Biochemist: The starting design is a 69-residue minibinder against large ribosomal subunit protein bL19 from Rickettsia rickettsii.

Target: MNIIDRFEQENISKRTANKKIPDFEAGDTVKVTVKIVDRSIEKDGKEKLTERFQAYEGVVIAKRNRGITSSFLVRKISHGEGVERRFMTYSPIVHSIDVVKYGVVRRAKLYYLRNRSGKSARIKERHIPIAKTKAAKA

Starting binder: SDGDGPVTPAERAALEVRRRRLADAIIERWDYIVYNGQDGLSDEILDRLDDAIDDLKRQLLDVDRRLQR

Backbone model:
């Protein structure tokens, strides 16, 4: 482990000092509790802060493991329609993550494969560092 | 041309300042992504920011190697 990896791990530890991030995978059902801070300016110019919490419960359909910049995508049905929301795993607005239900392994693999196919097709057509992708050799 | 010799005291002081500035720049970009990644940052923008962080990490490793000479 080089000094950069250690540096990143120390920073992850700081961001999780007051909360526990559970182990979860695509296919699991999670409840994400989000902290919302509302700001208003009073007549004397002072800022007033109000905090409230909102839960978002759904199935993890994708999970990105990128150290501090890790994220996951949660899908739920709202008023008969599918909605999706991305969360940054280590964001201070994510108050907590709770695993409500563990998914079936076969379903998790299907969601993962579907997501990987879509990204692969689009990203590779964007003239971005072809020298970096060995799949672009022809 | 002082790239290959022992690091002088003045060069060491400058490299230590640069190491601190690079570490701070990485933290600032981590914070930016973590605070804003769910709000209006596309996958393309997130990838570019991650690439910029990777470049800063390479620079930090290089400075750290020079400080050990």
């Amino acid at each position: 482990m080089n000094i950069i990896d250690r540096f990143e791990q120390e920073n992850i530890s700081k961001r999780t000092a007051n909360k526990k991030i559970p182990d979860f995978e695509a296919g699991d059902t999670v409840k994400v509790t989000v902290k919302i801070v509302d700001r208003s300016i009073e007549k004397d110019g002072k800022e007033k802060l109000t905090e409230r919490f909102q839960a978002y419960e759904g199935v993890v359909i994708a999970k990105r493991n990128r150290g501090i910049t890790s994220s996951f995508l949660v899908r739920k049905i709202s008023h008969g329609e599918g909605v999706e929301r991305r969360f940054m795993t280590y964001s201070p607005i994510v108050h907590s993550i709770d695993v409500v239900k563990y998914g079936v392994v076969r379903r998790a693999k299907l969601y993962y494969l579907r997501n990987r196919s879509g990204k692969s097709a689009r990203i590779k057509e964007r003239h971005i560092p072809i020298a970096k992708t060995k799949a672009a050799k022809a | 041309s002082d790239g290959d010799g022992p690091v002088t005291p003045a060069e060491r002081a400058a490299l230590e300042v640069r190491r601190r500035r690079l570490a701070d720049a990485i933290i600032e970009r981590w914070d930016y992504i973590v605070y804003n990644g769910q709000d209006g940052l596309s996958d393309e923008i997130l990838d570019r920011l991650d690439d910029a962080i990777d470049d800063l990490k390479r620079q930090l490793l290089d400075v750290d190697r020079r400080l050990q000479r």

How does it sit?

Structural biologist: All structures and binding changes here are computed, not measured. Two binder helices lie against the target. On the first, A23, I26, I27 and W30 gather around target F7, while V34 meets target I68 and S91. On the second, D43, D47 and D50 pair with a basic patch of target R64, R66 and R86, while K57, L60 and L61 cover target I4. The connecting loop touches target R86 and I93.

Biochemist: That design is our incumbent, the best so far. Which way does affinity move with I27->R and L60->V?

Structural biologist: Nowhere much, by prediction, so neither edit stays. Binder I27 rested against target F7, which arginine only grazes. The smaller valine at binder position 60 still reaches target I4.

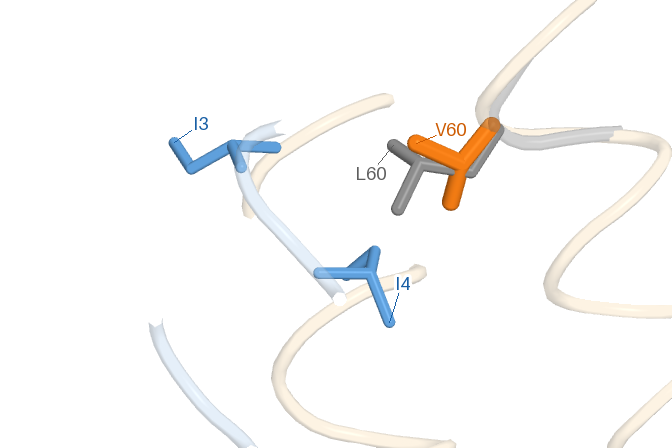
Binder edit L60->V near target I3 and I4, with the old binder overlaid on the new pose, the old side chain gray, the new one orange and target residues blue. Here and below, any dashes link polar atoms that lie close in one sampled model; only those that persist from model to model count as bonds in the text.

Biochemist: Were the binder to carry V34->L and L61->Q, how would it fare?

Structural biologist: Likely better, and it becomes the incumbent. Binder L34 keeps target I68 but loses valine's contacts with target S91, and Q61 lets go of target I4. The pose shifts, bringing binder I26, I27 and W30 onto that isoleucine. This repacking may help, but neither edit can be credited alone.

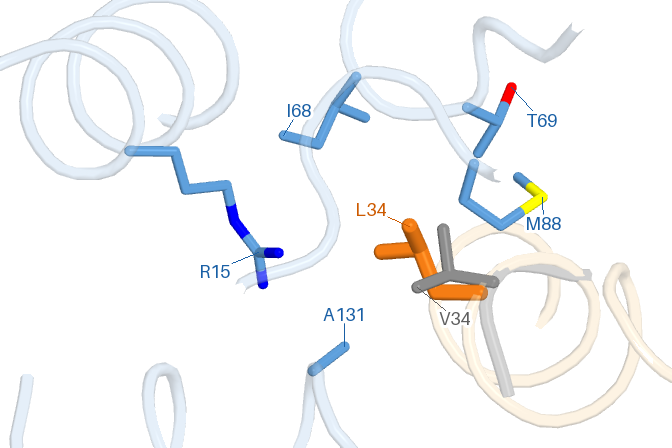
Binder edit V34->L near target R15, I68, T69 and M88, with the old binder overlaid on the new pose.

Biochemist: How does binding shift, if at all, with N36->H and D39->Y?

Structural biologist: No real shift is predicted, and the incumbent stays. These binder positions, late in the first helix and in the loop, have no lasting target contact before or after.

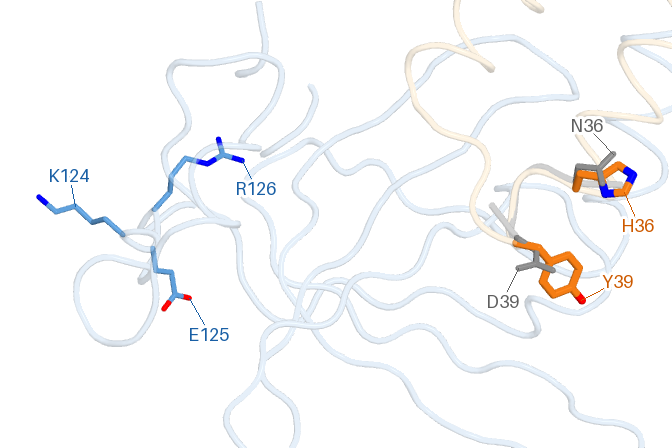
Binder edits D39->Y and N36->H with target K124, E125 and R126.

Biochemist: Where does affinity go with A23->M and Q38->H?

Structural biologist: It is predicted to stay put, so the pair is dropped. In a shifted pose, binder M23 reaches target I3 and F7, where alanine offered little. Binder H38 keeps target I93 but loses glutamine's packing with target F87 and M88 and its hydrogen bond to S91. Gain and loss may cancel.

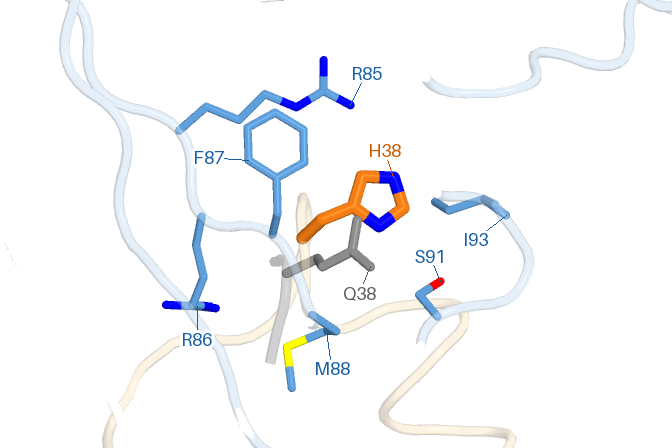
Binder edit Q38->H near target F87, M88, S91 and I93.

Biochemist: How would a binder with Y35->E and D43->I compare?

Structural biologist: Likely far worse, so the incumbent holds. Binder D43 formed salt bridges with target R64 and R86, which isoleucine cannot do. Binder Y35 had no stable contact, and glutamate only brushes target I93. The pose also moves, taking binder W30 off target F7 and binder L46 off both arginines. The cost could come from either edit or from their joint effect on the pose.

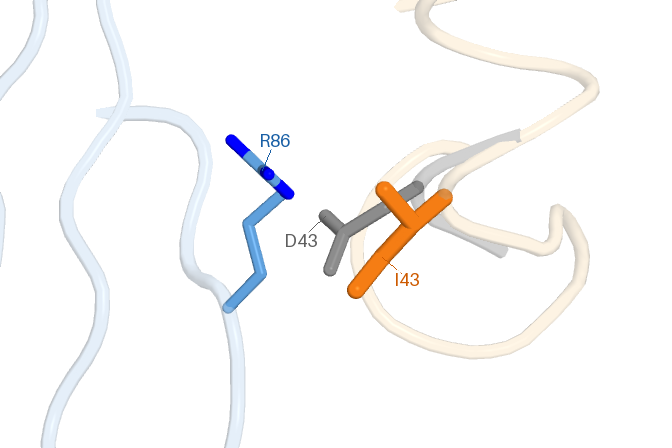
Binder edit D43->I near target R86, with the old binder overlaid on the new pose.

Biochemist: Does binding shift with A23->M and Q68->N?

Structural biologist: Predicted binding shifts upward, and both edits are carried forward. Binder A23 hardly reached target I3 and I4, whereas the longer, flexible methionine lies against target F7. As the pose adjusts, binder I26 regains that ring, W30 regains target N11, and D31 pairs again with target R15. Binder position 68 makes no steady contact either way. Better cover for the ring is a plausible explanation, though the same methionine brought no net gain alongside Q38->H.

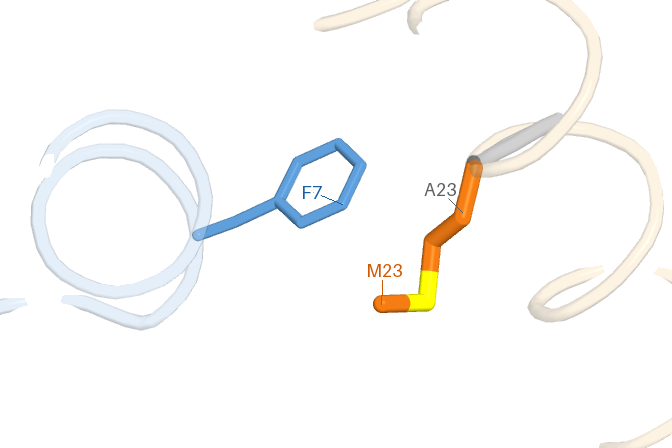
Binder edit A23->M near target F7, with the old binder overlaid on the new pose.

Biochemist: Which direction does affinity take with L34->Q and Q61->H?

Structural biologist: Steeply downward in the prediction, so both are discarded. In the incumbent, binder L34 nestles among target R15, I68, Y90 and S91. Glutamine trades that packing for hydrogen bonds to target R15 and the I68 backbone. Binder Q61 had settled onto target I4, while histidine only skims target N2. Binder M23 and I26 also lose target F7. The new polar bonds apparently cannot repay so much lost packing.

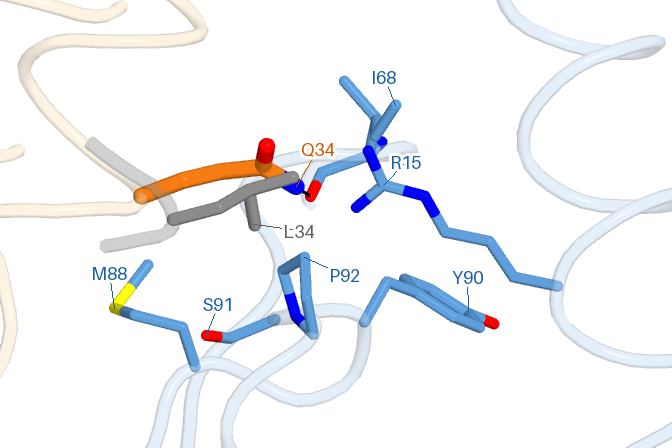
Binder edit L34->Q near target R15, I68, Y90 and S91.

Biochemist: Were it to carry L46->D and K57->Q, how would the binder do?

Structural biologist: Likely on par with the incumbent, which stays. Binder position 46 swaps packing against target R86 for a salt bridge, but binder D43 loses its own bridge to that arginine. Binder Q57 keeps target I4 while giving up lysine's bridge to target E8. The charge pairs seem to be reshuffled without net benefit.

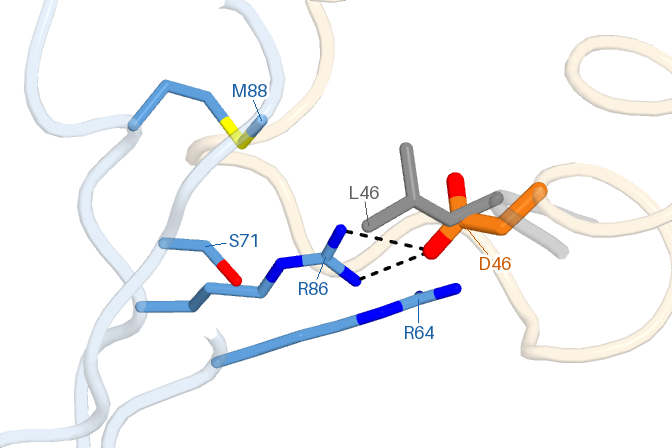
Binder edit L46->D near target R64, S71, R86 and M88.

Biochemist: Can you tell me how binding responds to Q38->M and D51->E?

Structural biologist: Computed binding is about the same, so neither is kept. Binder Q38 touched target F87 and M88 and made hydrogen bonds to S91 and the M88 backbone. Methionine instead leans on target R86, F87 and I93, perhaps an even exchange. Binder position 51 remains out of steady contact.

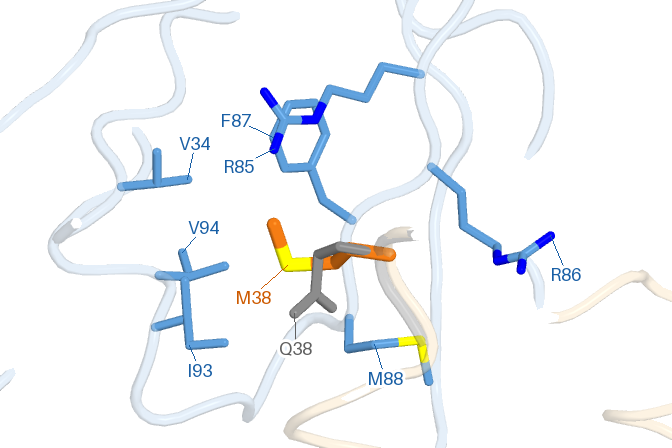
Binder edit Q38->M near target R86, F87, M88 and I93.

Biochemist: Which way does affinity move with T8->D and L41->F?

Structural biologist: Slightly upward, as modelled, making this the incumbent. Binder position 8 has no lasting target contact in either form. Binder F41 makes the same backbone hydrogen bond to target R86 that leucine did. The contacts don't explain this small gain.

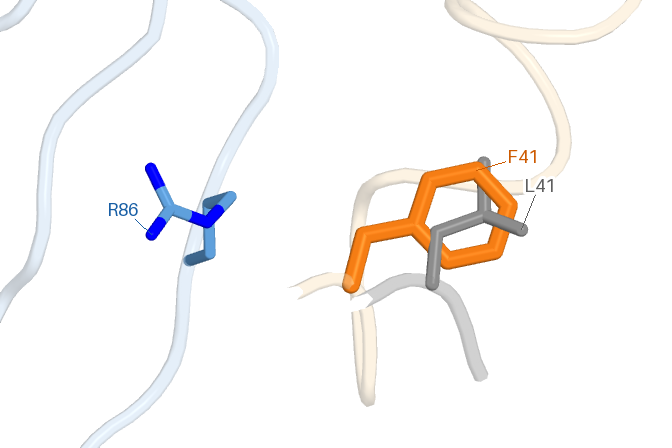
Binder edit L41->F near target R86.

Biochemist: How would W30->S with G37->R fare against that incumbent?

Structural biologist: Likely far worse, and the pair is set aside. Binder W30 spanned target F7, E8, N11 and I68, linking a helix and a loop, whereas serine scarcely reaches target I68 and T69. Binder G37 made only glancing contact; arginine meets target I93 but brings its positive charge near target R85. Both the lost aromatic surface and the repulsion could contribute.

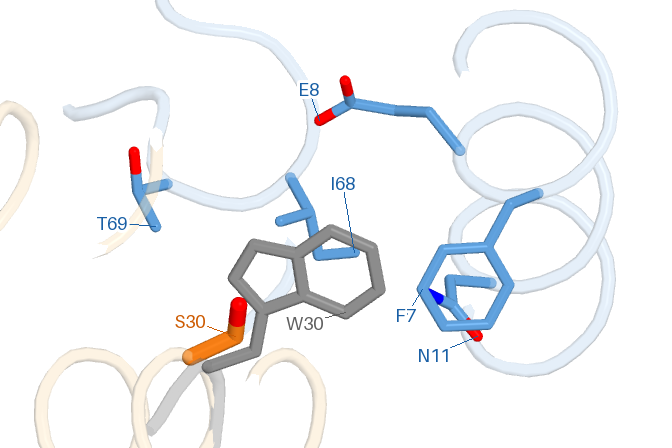
Binder edit W30->S near target F7, E8, N11, I68 and T69.

Biochemist: How does binding change, if at all, with G3->P and Q38->D?

Structural biologist: It is predicted to slip slightly, so the incumbent remains. Binder position 3 has no stable contact before or after. Binder D38 gains a salt bridge to target R85 but loses glutamine's packing on target F87. Stripping water from a carboxylate may cost more than the bridge returns, though the proline's effect is not separated out.

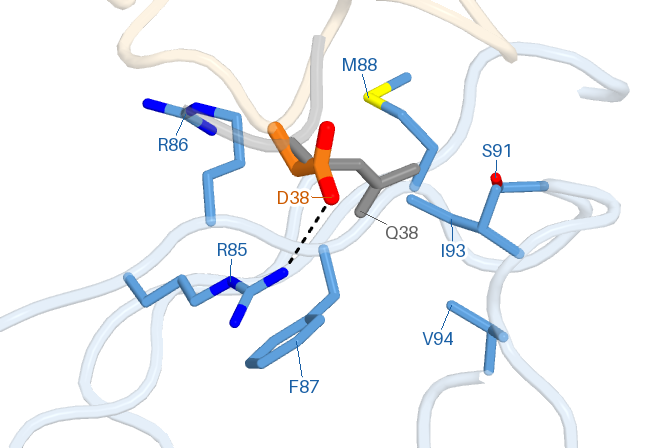
Binder edit Q38->D near target R85, F87 and I93.

Biochemist: Where does affinity head with I26->L and G37->Q?

Structural biologist: Sharply downward, by prediction, and neither edit survives. Binder I26 pressed on target F7, while leucine merely brushes target I4. Unlike glycine, binder Q37 packs against target M88 and S91 and hydrogen-bonds to the latter. Yet binder W30, I33 and L34 lose target N11, M88 and R15, respectively. The pair seems to disturb the fit along the first helix.

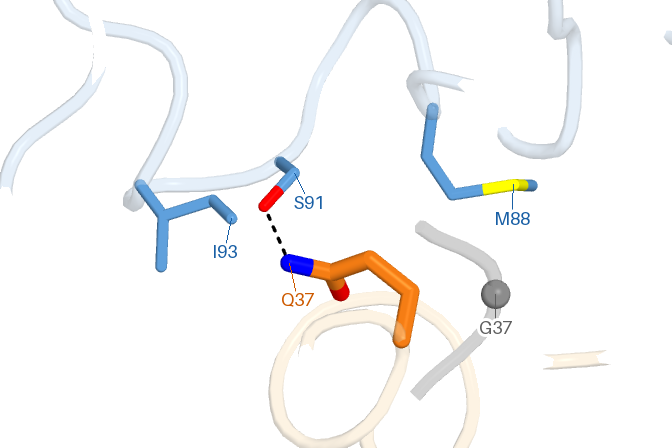
Binder edit G37->Q near target M88, S91 and I93.

Biochemist: Were the binder to have F41->E and D43->Q, where would it stand?

Structural biologist: Likely level with the incumbent, which is retained. Binder E41 preserves the backbone hydrogen bond to target R86, a bond that needs no particular side chain. Binder Q43 replaces aspartate's salt bridge to that arginine with a hydrogen bond, suggesting that the charge here is dispensable.

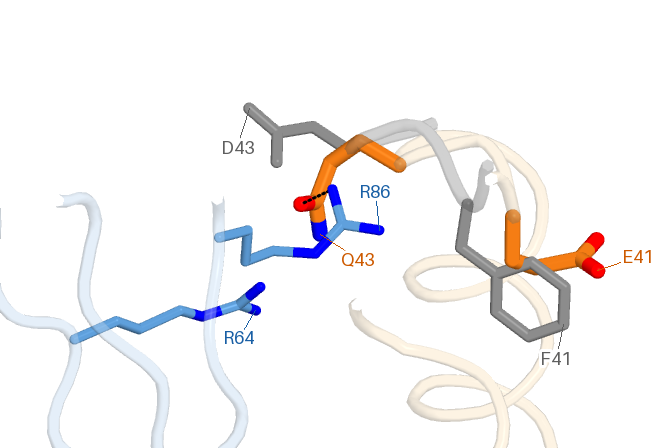
Binder edits D43->Q and F41->E near target R64 and R86, with the old binder overlaid on the new pose.

Biochemist: Is there any shift in binding with Q38->H and D39->N?

Structural biologist: None to speak of is predicted, so they aren't adopted. Binder position 38 moves its packing from target F87 to I93, one nonpolar partner for another, and binder position 39 still has no steady partner.

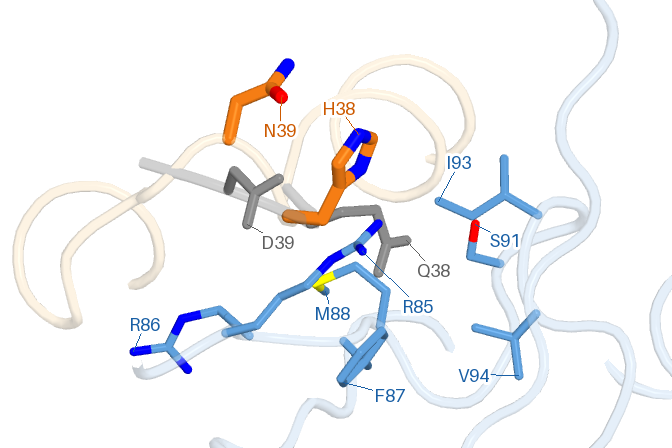
Binder edits Q38->H and D39->N with target F87, M88, S91 and I93.

Biochemist: Which direction does affinity move with G37->W and Q38->W?

Structural biologist: Modelled affinity stays put, as does the incumbent. Where glycine hardly touched, binder W37 contacts target F87, M88, S91, I93 and V94. Binder W38 keeps target F87 and adds target V34, I36, Y56, R85 and I93. However, binder I33 and Y35 lose packing, and binder F41 loses its backbone bond to target R86. The large rings may displace as much useful contact as they add.

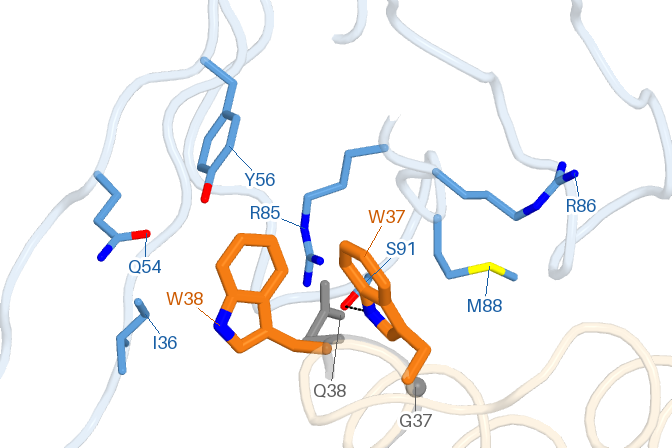
Binder edits Q38->W and G37->W near target I36, Y56, R85, M88 and S91, with the old binder overlaid on the new pose.

Biochemist: How would the binder fare in a trial of D43->L and D64->M?

Structural biologist: Likely about the same, so neither is taken up. Binder L43 lies against target R86 instead of forming a salt bridge, while binder F41 and L46 lose their contacts with that arginine. Binder M64 touches target I3, as aspartate did. This suggests that losing the charge at binder position 43 does not alone explain the large predicted drop with Y35->E and D43->I.

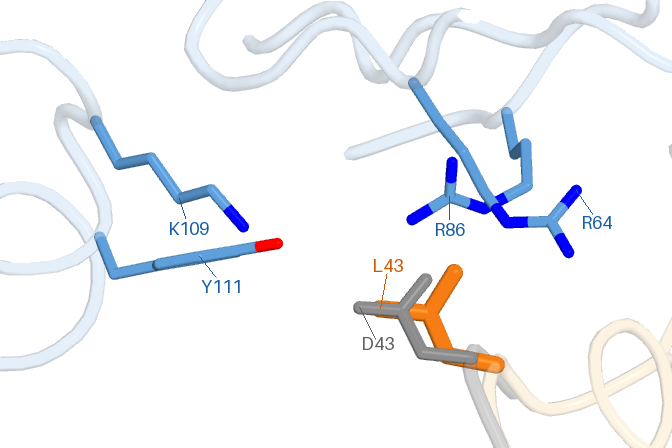
Binder edit D43->L with target R64, R86, K109 and Y111.

Biochemist: Which design comes out best overall?

Structural biologist: The one carrying T8->D, A23->M, V34->L, L41->F, L61->Q and Q68->N. It is predicted to bind far better than the start, with a confidently modelled interface.

Final binder: SDGDGPVDPAERAALEVRRRRLMDAIIERWDYILYNGQDGFSDEILDRLDDAIDDLKRQLQDVDRRLNR

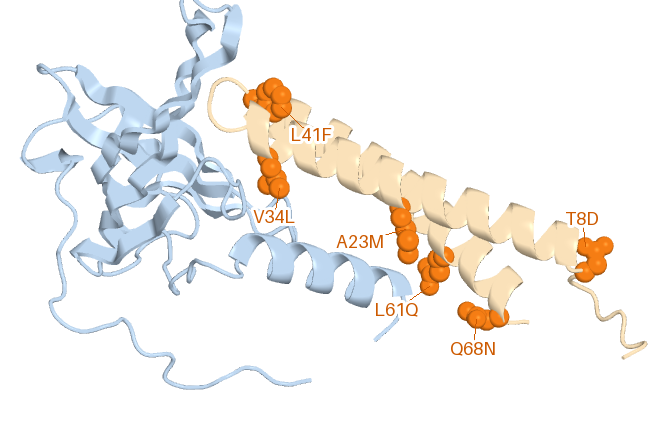
The final complex, with the target pale blue, the binder pale orange and side chains that differ from the start as orange spheres.

Biochemist: What does this target want from a binder?

Structural biologist: Edits came in pairs, so preferences at single positions are inferences. The predictions chiefly favor a well-fitted hydrophobic face on the binder's first helix: M23, I26 and I27 around target F7, a large aromatic at 30 spanning target F7 and I68, and leucine at 34 among target R15, I68, Y90 and S91. Binder D31 borders that face with a salt bridge to target R15.

On the second helix, the favored design sets D43, D47, D50 and D54 against target R64, R66 and R86, although binder position 43 also tolerates glutamine or leucine. Binder K57, L60 and Q61 cover target I4. The binder's loop is more forgiving, accepting several uncharged side chains at 38 and using its backbone at 41.

The predictions argue against shrinking binder W30, making L34 polar or reshaping I26, and for caution with a positive charge near target R85. Every large predicted drop comes with lost packing on target F7, so preserve that cluster before seeking extra hydrogen bonds, salt bridges or bulk.